The target is a DUF1902 domain-containing protein from an unclassified Afifella, and the sequence shown may be just one domain of it. The site spans several strands, their connecting loops and an adjacent helical face, mixing acidic side chains with small hydrophobic ones.

Target sequence: MTESSTHSIEITADWDPEARVWVAVSEDVPGLVVEARSVDTLVAEIEALIPQLLRANGHHSDAPAGIEYHLTAHVRSTLSAAA

Starting antibody Fv: VH: EVQLVQSGAEVKKPGASVKVSCKASGYTSRRYKDYWVRQAPGQGLEWIGEINPKNGKTNFNEKFKSRATLTVDTSTSTAYLELSSLRSEDTAVYYCARGRLLRYWGQGTLVTVSS VL: DIQMTQSPSSLSASVGDRVTITCKASQNVNIALAWFQQKPGKAPKGLIYSANKLQSGVPSRFSGSGSGTDFTLTISSLQPEDFATYYCQQFFSSPWTFGQGTKVEIK

Folding the sequences together gives this model.
Amino acid sequence: MTESSTHSIEITADWDPEARVWVAVSEDVPGLVVEARSVDTLVAEIEALIPQLLRANGHHSDAPAGIEYHLTAHVRSTLSAAA
Amino acid sequence: EVQLVQSGAEVKKPGASVKVSCKASGYTSRRYKDYWVRQAPGQGLEWIGEINPKNGKTNFNEKFKSRATLTVDTSTSTAYLELSSLRSEDTAVYYCARGRLLRYWGQGTLVTVSS
Amino acid sequence: DIQMTQSPSSLSASVGDRVTITCKASQNVNIALAWFQQKPGKAPKGLIYSANKLQSGVPSRFSGSGSGTDFTLTISSLQPEDFATYYCQQFFSSPWTFGQGTKVEIK
């Protein structure tokens, strides 16, 4: 594999309980931010955006040929004790 | 309810330093970065920089890089901006914000630099 | 740095009016553009992200359009609570930069 063909993208999504949405961001794709109420919508939006944003950033993107991304979803919550 | 509560207004002389605190209460992701933005009186918004609370990694607007320090104390959910070598043009309201979409904002801290 | 230029700098409008504010970037920012509303003495509030996506909790009378260098914020029917200053902001390239603002005033 050449160095360009191993472009791996880390994306993290956090559930925001006050806003009631998933918020996905990436340090690897400048300008990538997605807000969605479901993971299905989140994934669809991410897959549409990565090729577009990478092309504008000057990356060697053959989008059909091997952009790998890894999406990790996080929820942190605290259960309230019953009074 | 998420709140970002900033320290009170400061009056400083040219050449001094200021340290503004921003304490988060309520539930937000510990993965959200802390962002700092300022607004001079009657002017627009200016991005200062950001800090990742888990590893302390920063990214600055070059304009501030030599004079600004961003830190976090994760045990108290508090972020800090320190700006040194103050000039009169540093007079502004300083805001902290949290989250990539800048969803949560502090109330602002007025820093006045005058002789 | 990518310079963001808003037009107009201010405008006067009546309740019910359609308001359009433009933002031009000095370089291509793709769709990485946000719009904020700010009222006097308050922190900014996010309205639109990624050029045309409505942020959660924002009324549907707000909409955004554009890509590349030319962007528009539209308020379809101005309400009393919409009198404020509006800022565009690019988040494509560091440093993130804001437009100079557009003040929407009561006619």

All structures here, and all verdicts on binding, come from computation rather than measurement. Numbering is sequential along each chain, not by an antibody scheme. Each candidate is built from and compared with the reference, the best design so far.

For the heavy-chain Ser29Leu + Arg31Asp + light-chain Phe91Leu variant, we'd expect weaker binding than the reference's. Heavy-chain Arg31 forms a salt bridge with the target's Asp14. Aspartate instead puts like charges together, though it pairs with target Arg76. Leu29 cannot keep serine's hydrogen bond to Asp14, and light-chain Leu91 gives up most of phenylalanine's packing on target Gly31 and Val33.

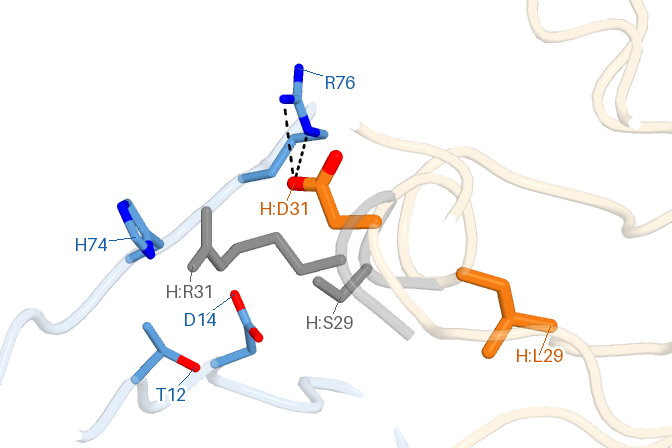
Heavy-chain Arg31Asp and Ser29Leu near target Asp14, His74 and Arg76, with old side chains gray, new ones orange and target residues blue. Dashes in these pictures mark polar contacts in a single prediction; the text follows the consensus of the predictions, so the two can differ.

With heavy-chain Tyr27Arg + Arg31Tyr + light-chain Tyr49Val in place, the target is predicted to be engaged far worse. Heavy-chain Tyr31 still packs on the target's Asp14 and His74 but has no charge for a salt bridge, and Arg27 loses contact with target Arg76. Light-chain Val49 keeps packing on target Val33 but loses tyrosine's hydrogen bond to the Glu35 backbone. Any of these losses could contribute.

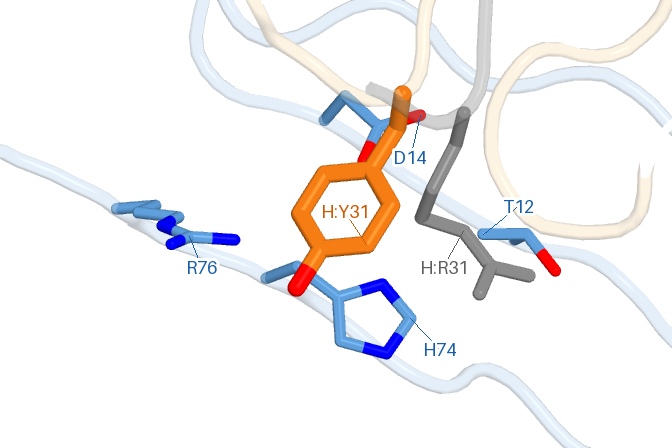
Heavy-chain Arg31Tyr beside target Asp14, His74 and Arg76.

Relative to the reference, heavy-chain Tyr27Leu + light-chain Asn30Glu + Lys53Gly probably binds far worse. No reliable complex emerges, so only the old contacts can be read. The edits remove light-chain Lys53's salt bridge to target Glu45, light-chain Asn30's hydrogen bond to the target Gln52 backbone, and heavy-chain Tyr27's packing on target Pro17 and Arg76.

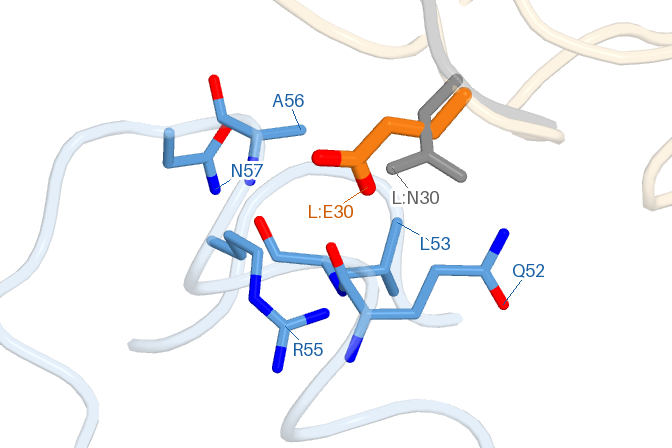
Light-chain Asn30Glu, laid onto the reference's pose, near target Gln52, Leu53 and Ala56.

For heavy-chain Arg31Thr + Arg103Asn + light-chain Ile31Leu, we'd expect much weaker binding. Its placement on the target is uncertain. Light-chain Ile31 only grazes the target in the reference, whereas the two arginines form salt bridges with target Asp14, Asp16 and Glu35. Losing both charges against this acidic surface is a plausible cause.

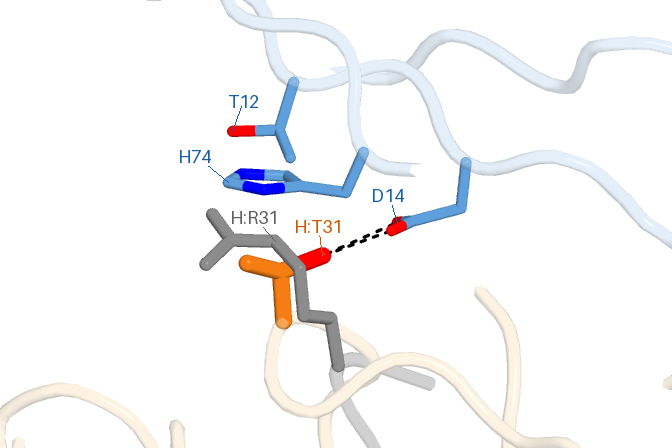
Heavy-chain Arg31Thr beside target Thr12, Asp14 and His74.

With heavy-chain Ser29Pro + Arg103Asn + light-chain Lys53Arg, modelled engagement is about as good as the reference's. Heavy-chain Asn103 gives up the salt bridges to target Asp16 and Glu35, while Pro29 trades a hydrogen bond for packing on target Asp14 and Asp16. Light-chain Arg53 keeps the bridge to target Glu45 and adds packing on Leu49. Arg103 is thus replaceable in this company, perhaps because the new packing compensates.

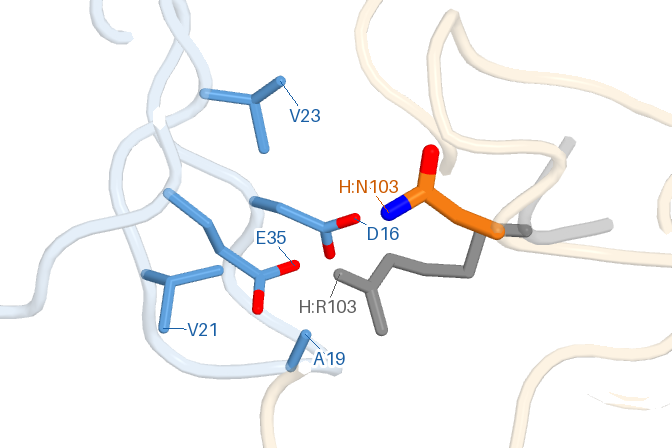
Heavy-chain Arg103Asn near target Asp16, Ala19 and Glu35.

Heavy-chain Arg31Leu + Tyr32Ala + Leu101His probably binds far worse than the reference. The model cannot settle on an arrangement. The edits remove a salt bridge to target Asp14 and a hydrogen bond to target Asp16, and put a polar ring where leucine packs on target Val33. Their separate costs are unknown.

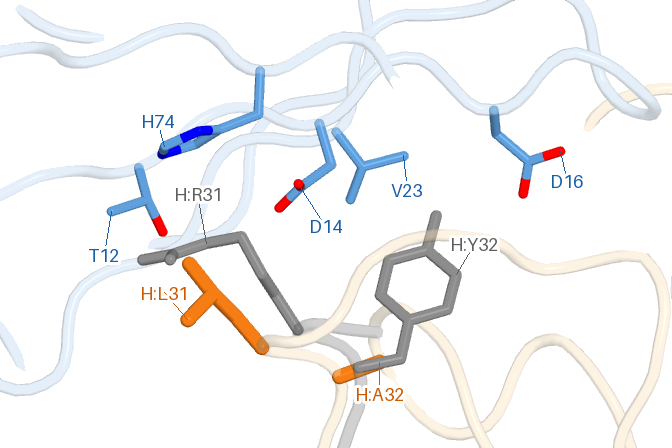
Heavy-chain Arg31Leu and Tyr32Ala, laid onto the reference's pose, near target Asp14, Asp16 and His74.

For heavy-chain Arg103Tyr + Tyr104Trp, we'd expect weaker binding. Arg103's salt bridges and Tyr104's hydrogen bond to target Asp16 disappear, and both new rings merely brush that aspartate. Heavy-chain Tyr32 loses its bond to it too. New contacts with target Glu27 and Val23 apparently do not make up for leaving Asp16 without these polar partners.

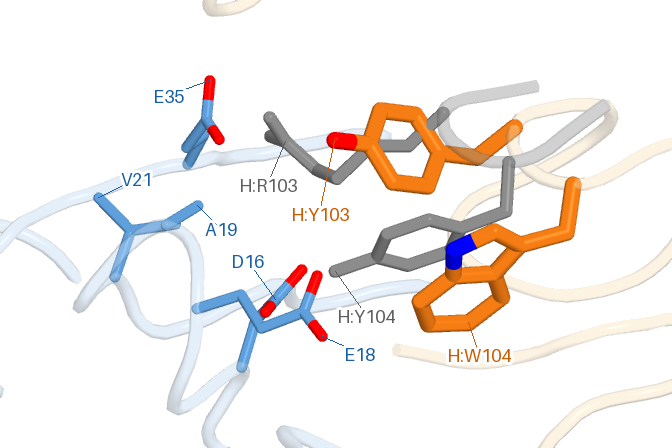
Heavy-chain Arg103Tyr and Tyr104Trp near target Asp16, Glu18 and Glu35.

With heavy-chain Arg31Lys + Tyr104Val + light-chain Tyr49Glu, predicted engagement is far worse. There is no trustworthy structure to inspect. Lysine preserves the charge facing target Asp14, but valine cannot hydrogen-bond to target Asp16 as tyrosine does. Light-chain Glu49 replaces a ring packed on target Val33 and Glu35 with an acid that may repel Glu35.

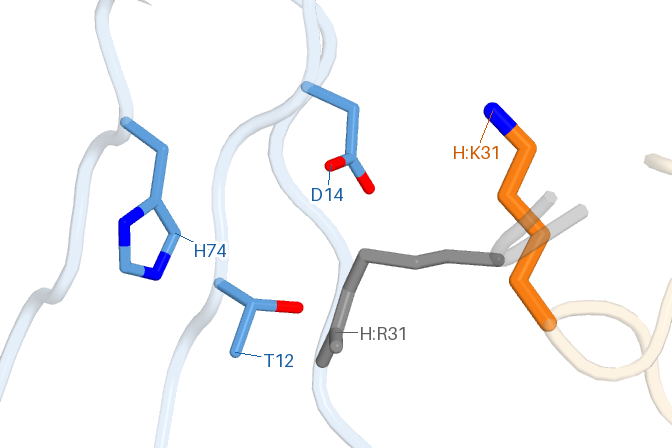
Heavy-chain Arg31Lys beside target Thr12, Asp14 and His74.

Relative to the reference, heavy-chain Tyr27Lys + Arg30Gln + light-chain Ser56Leu probably binds about the same. Heavy-chain Lys27 keeps packing on target Pro17 but lets go of Arg76, while Gln30 removes a positive charge near that arginine. Light-chain Leu56 exchanges a backbone hydrogen bond to target Glu35 for packing on Ala19 and Val21. Gains and losses may cancel.

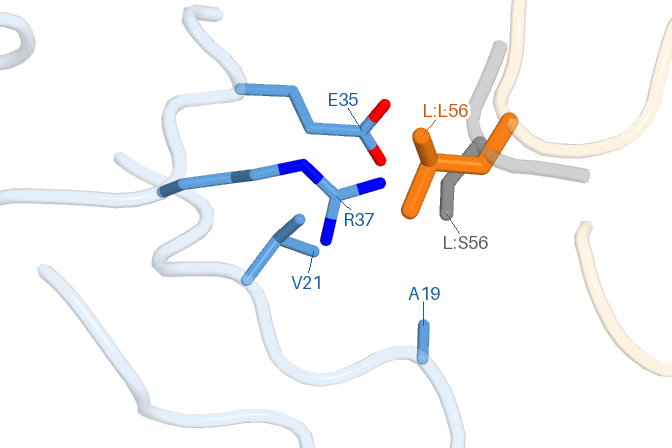
Light-chain Ser56Leu near target Ala19, Val21 and Glu35.

For heavy-chain Arg30Asp + Arg103Lys + Tyr104Arg, we'd expect weaker binding. Lys103 bridges to target Asp16 but no longer to Glu35, and Arg104 pairs with target Glu18 in place of tyrosine's hold on Asp16. Heavy-chain Asp30 makes no lasting contact, and hydrogen bonds from heavy-chain Ser29 and light-chain Ser56 are lost. Positive charge alone does not seem enough for this acidic patch.

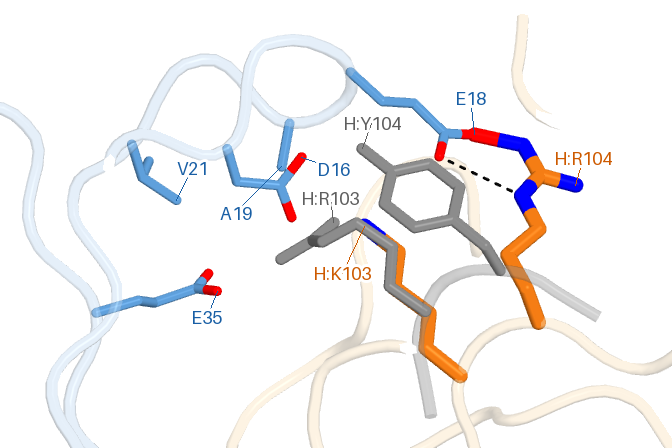
Heavy-chain Arg103Lys and Tyr104Arg near target Asp16, Glu18 and Glu35.

With heavy-chain Tyr32Trp + light-chain Asn30Ser + Phe92Met, the target is predicted to be engaged better. Heavy-chain Trp32 packs on target Asp16 instead of hydrogen-bonding to it. Light-chain Ser30 hydrogen-bonds to target Gln52, and the flexible Met92 rests on target Pro30, where phenylalanine lay against Asn57. Heavy-chain Arg100 also gains a salt bridge to target Glu35. The credit cannot be divided, and all three edits enter the reference.

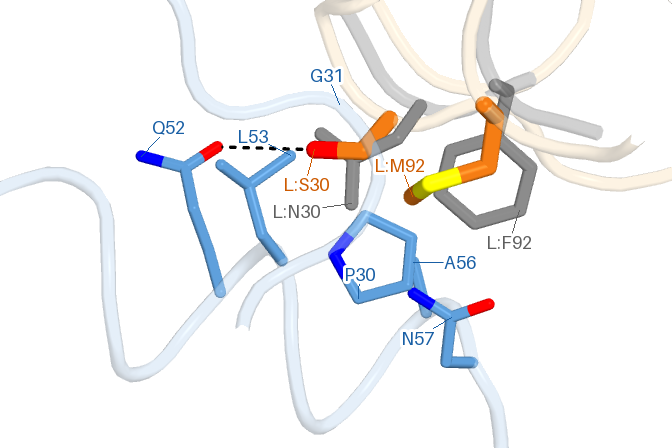
Light-chain Phe92Met and Asn30Ser near target Pro30, Gln52 and Asn57.

Relative to this new reference, heavy-chain Tyr27Phe + Arg100Tyr + light-chain Ala32Gly probably binds about the same. Heavy-chain Tyr100 packs on target Val25, giving up arginine's contacts with Val23, Val33 and Glu35. Heavy-chain Phe27 and light-chain Gly32 lose their packing on target Pro17 and Gly31, respectively. Gains elsewhere, including a hydrogen bond from heavy-chain Arg31 to target Thr12, may offset this.

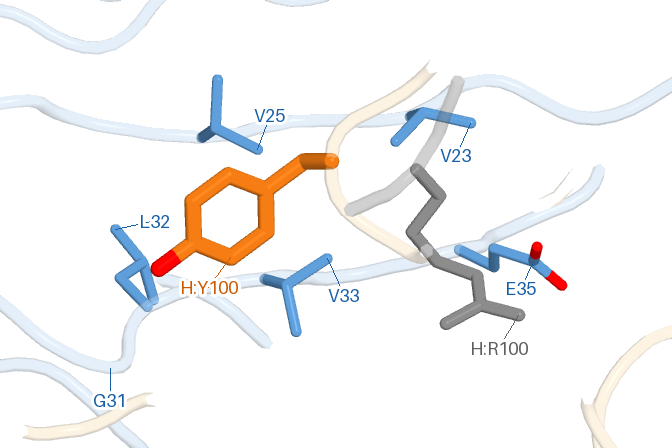
Heavy-chain Arg100Tyr among target Val23, Val25, Val33 and Glu35.

For heavy-chain Thr28Ile + light-chain Ile31Val + Gln55Leu, we'd expect stronger binding. Light-chain Val31 packs on target Gln52, where isoleucine met Leu49. Heavy-chain Ile28 and light-chain Leu55 only skim target Arg76 and Glu35, respectively. Heavy-chain Arg100 loses its Glu35 bridge and shifts onto target Val25, while Leu101 gains packing on Val23 and Glu35. A better fit over the valines is possible, but the contacts give no clear explanation. This candidate becomes the reference.

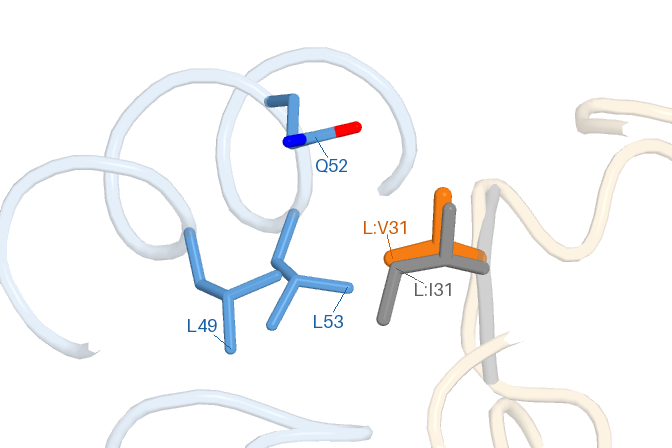
Light-chain Ile31Val near target Leu49, Gln52 and Leu53.

With heavy-chain Arg30Glu + light-chain Phe91Thr, modelled engagement is better than the reference's. Heavy-chain Glu30 makes no persistent contact but removes the like charge beside target Arg76. Light-chain Thr91 gives up most of the ring's packing, and heavy-chain Arg100 gains a hydrogen bond to the target's Gly31 backbone, perhaps using the freed space. Heavy-chain Asp30 and light-chain Leu91 appeared in poorer candidates, so neither an acid nor a smaller side chain guarantees a gain. Both edits are kept.

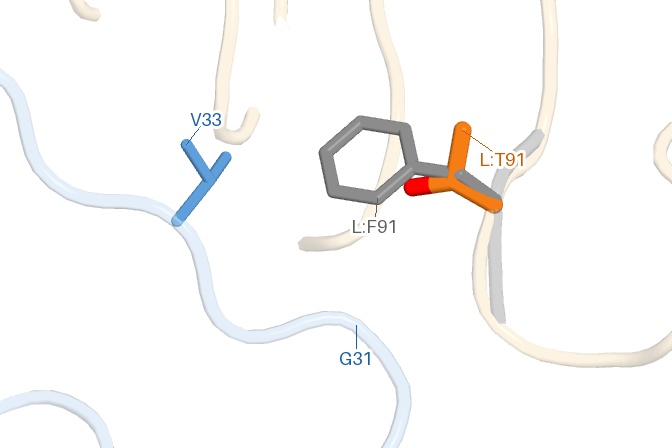
Light-chain Phe91Thr beside target Gly31 and Val33.

Light-chain Ser30Tyr + Tyr49Trp probably binds far worse than the reference. Tyr30 packs on target Gln52, Arg55 and Ala56, more contact than serine makes. Trp49 still covers target Val33, Val34 and Glu35 but lacks tyrosine's hydrogen bond to the Glu35 backbone. Heavy-chain Arg100 and light-chain Ala32 both lose hold of target Gly31, suggesting that the added bulk disturbs the fit.

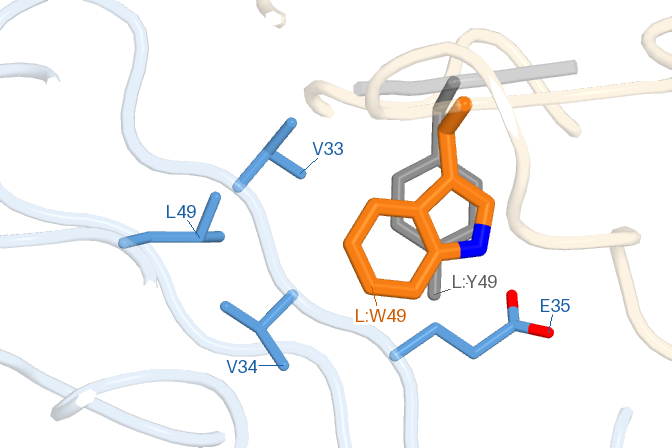
Light-chain Tyr49Trp against target Val33, Val34 and Glu35.

The best design overall carries heavy-chain Thr28Ile + Arg30Glu + Tyr32Trp and light-chain Asn30Ser + Ile31Val + Gln55Leu + Phe91Thr + Phe92Met. Its interface is modelled with confidence, and it is predicted to bind far better than the starting antibody.

Final sequence: VH: EVQLVQSGAEVKKPGASVKVSCKASGYISERWKDYWVRQAPGQGLEWIGEINPKNGKTNFNEKFKSRATLTVDTSTSTAYLELSSLRSEDTAVYYCARGRLLRYWGQGTLVTVSS VL: DIQMTQSPSSLSASVGDRVTITCKASQNVSVALAWFQQKPGKAPKGLIYSANKLLSGVPSRFSGSGSGTDFTLTISSLQPEDFATYYCQQTMSSPWTFGQGTKVEIK

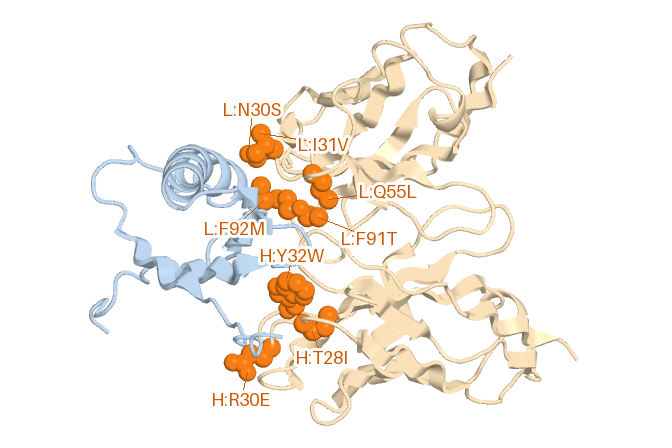
The final complex, with the target pale blue, the binder pale orange and side chains that differ from the start as orange spheres.

The predictions favor a binder that gives the target's acids well-placed partners and covers its exposed valines, though every position was tested alongside other edits. Keep heavy-chain Arg31 against target Asp14, heavy-chain Tyr104 against target Asp16, and light-chain Tyr49 on target Val33 and the Glu35 backbone. Every candidate replacing one of these fares worse, even with a similar side chain.

Around them, the favored pattern has a large aromatic at heavy-chain 32, leucine at heavy-chain 101 over target Val23 and Val33, and a positive charge at light-chain 53 for target Glu45. Heavy-chain Arg100 and Arg103 make useful-looking polar contacts, but each can be replaced in some combination. The best design also has compact side chains at light-chain 30, 31 and 91, methionine at light-chain 92 against target Pro30, and no positive charge at heavy-chain 30 beside target Arg76.

The predictions argue against placing acids beside target Asp14 or Glu35, stripping several polar partners from Asp16 at once, and enlarging light-chain 30 and 49 together.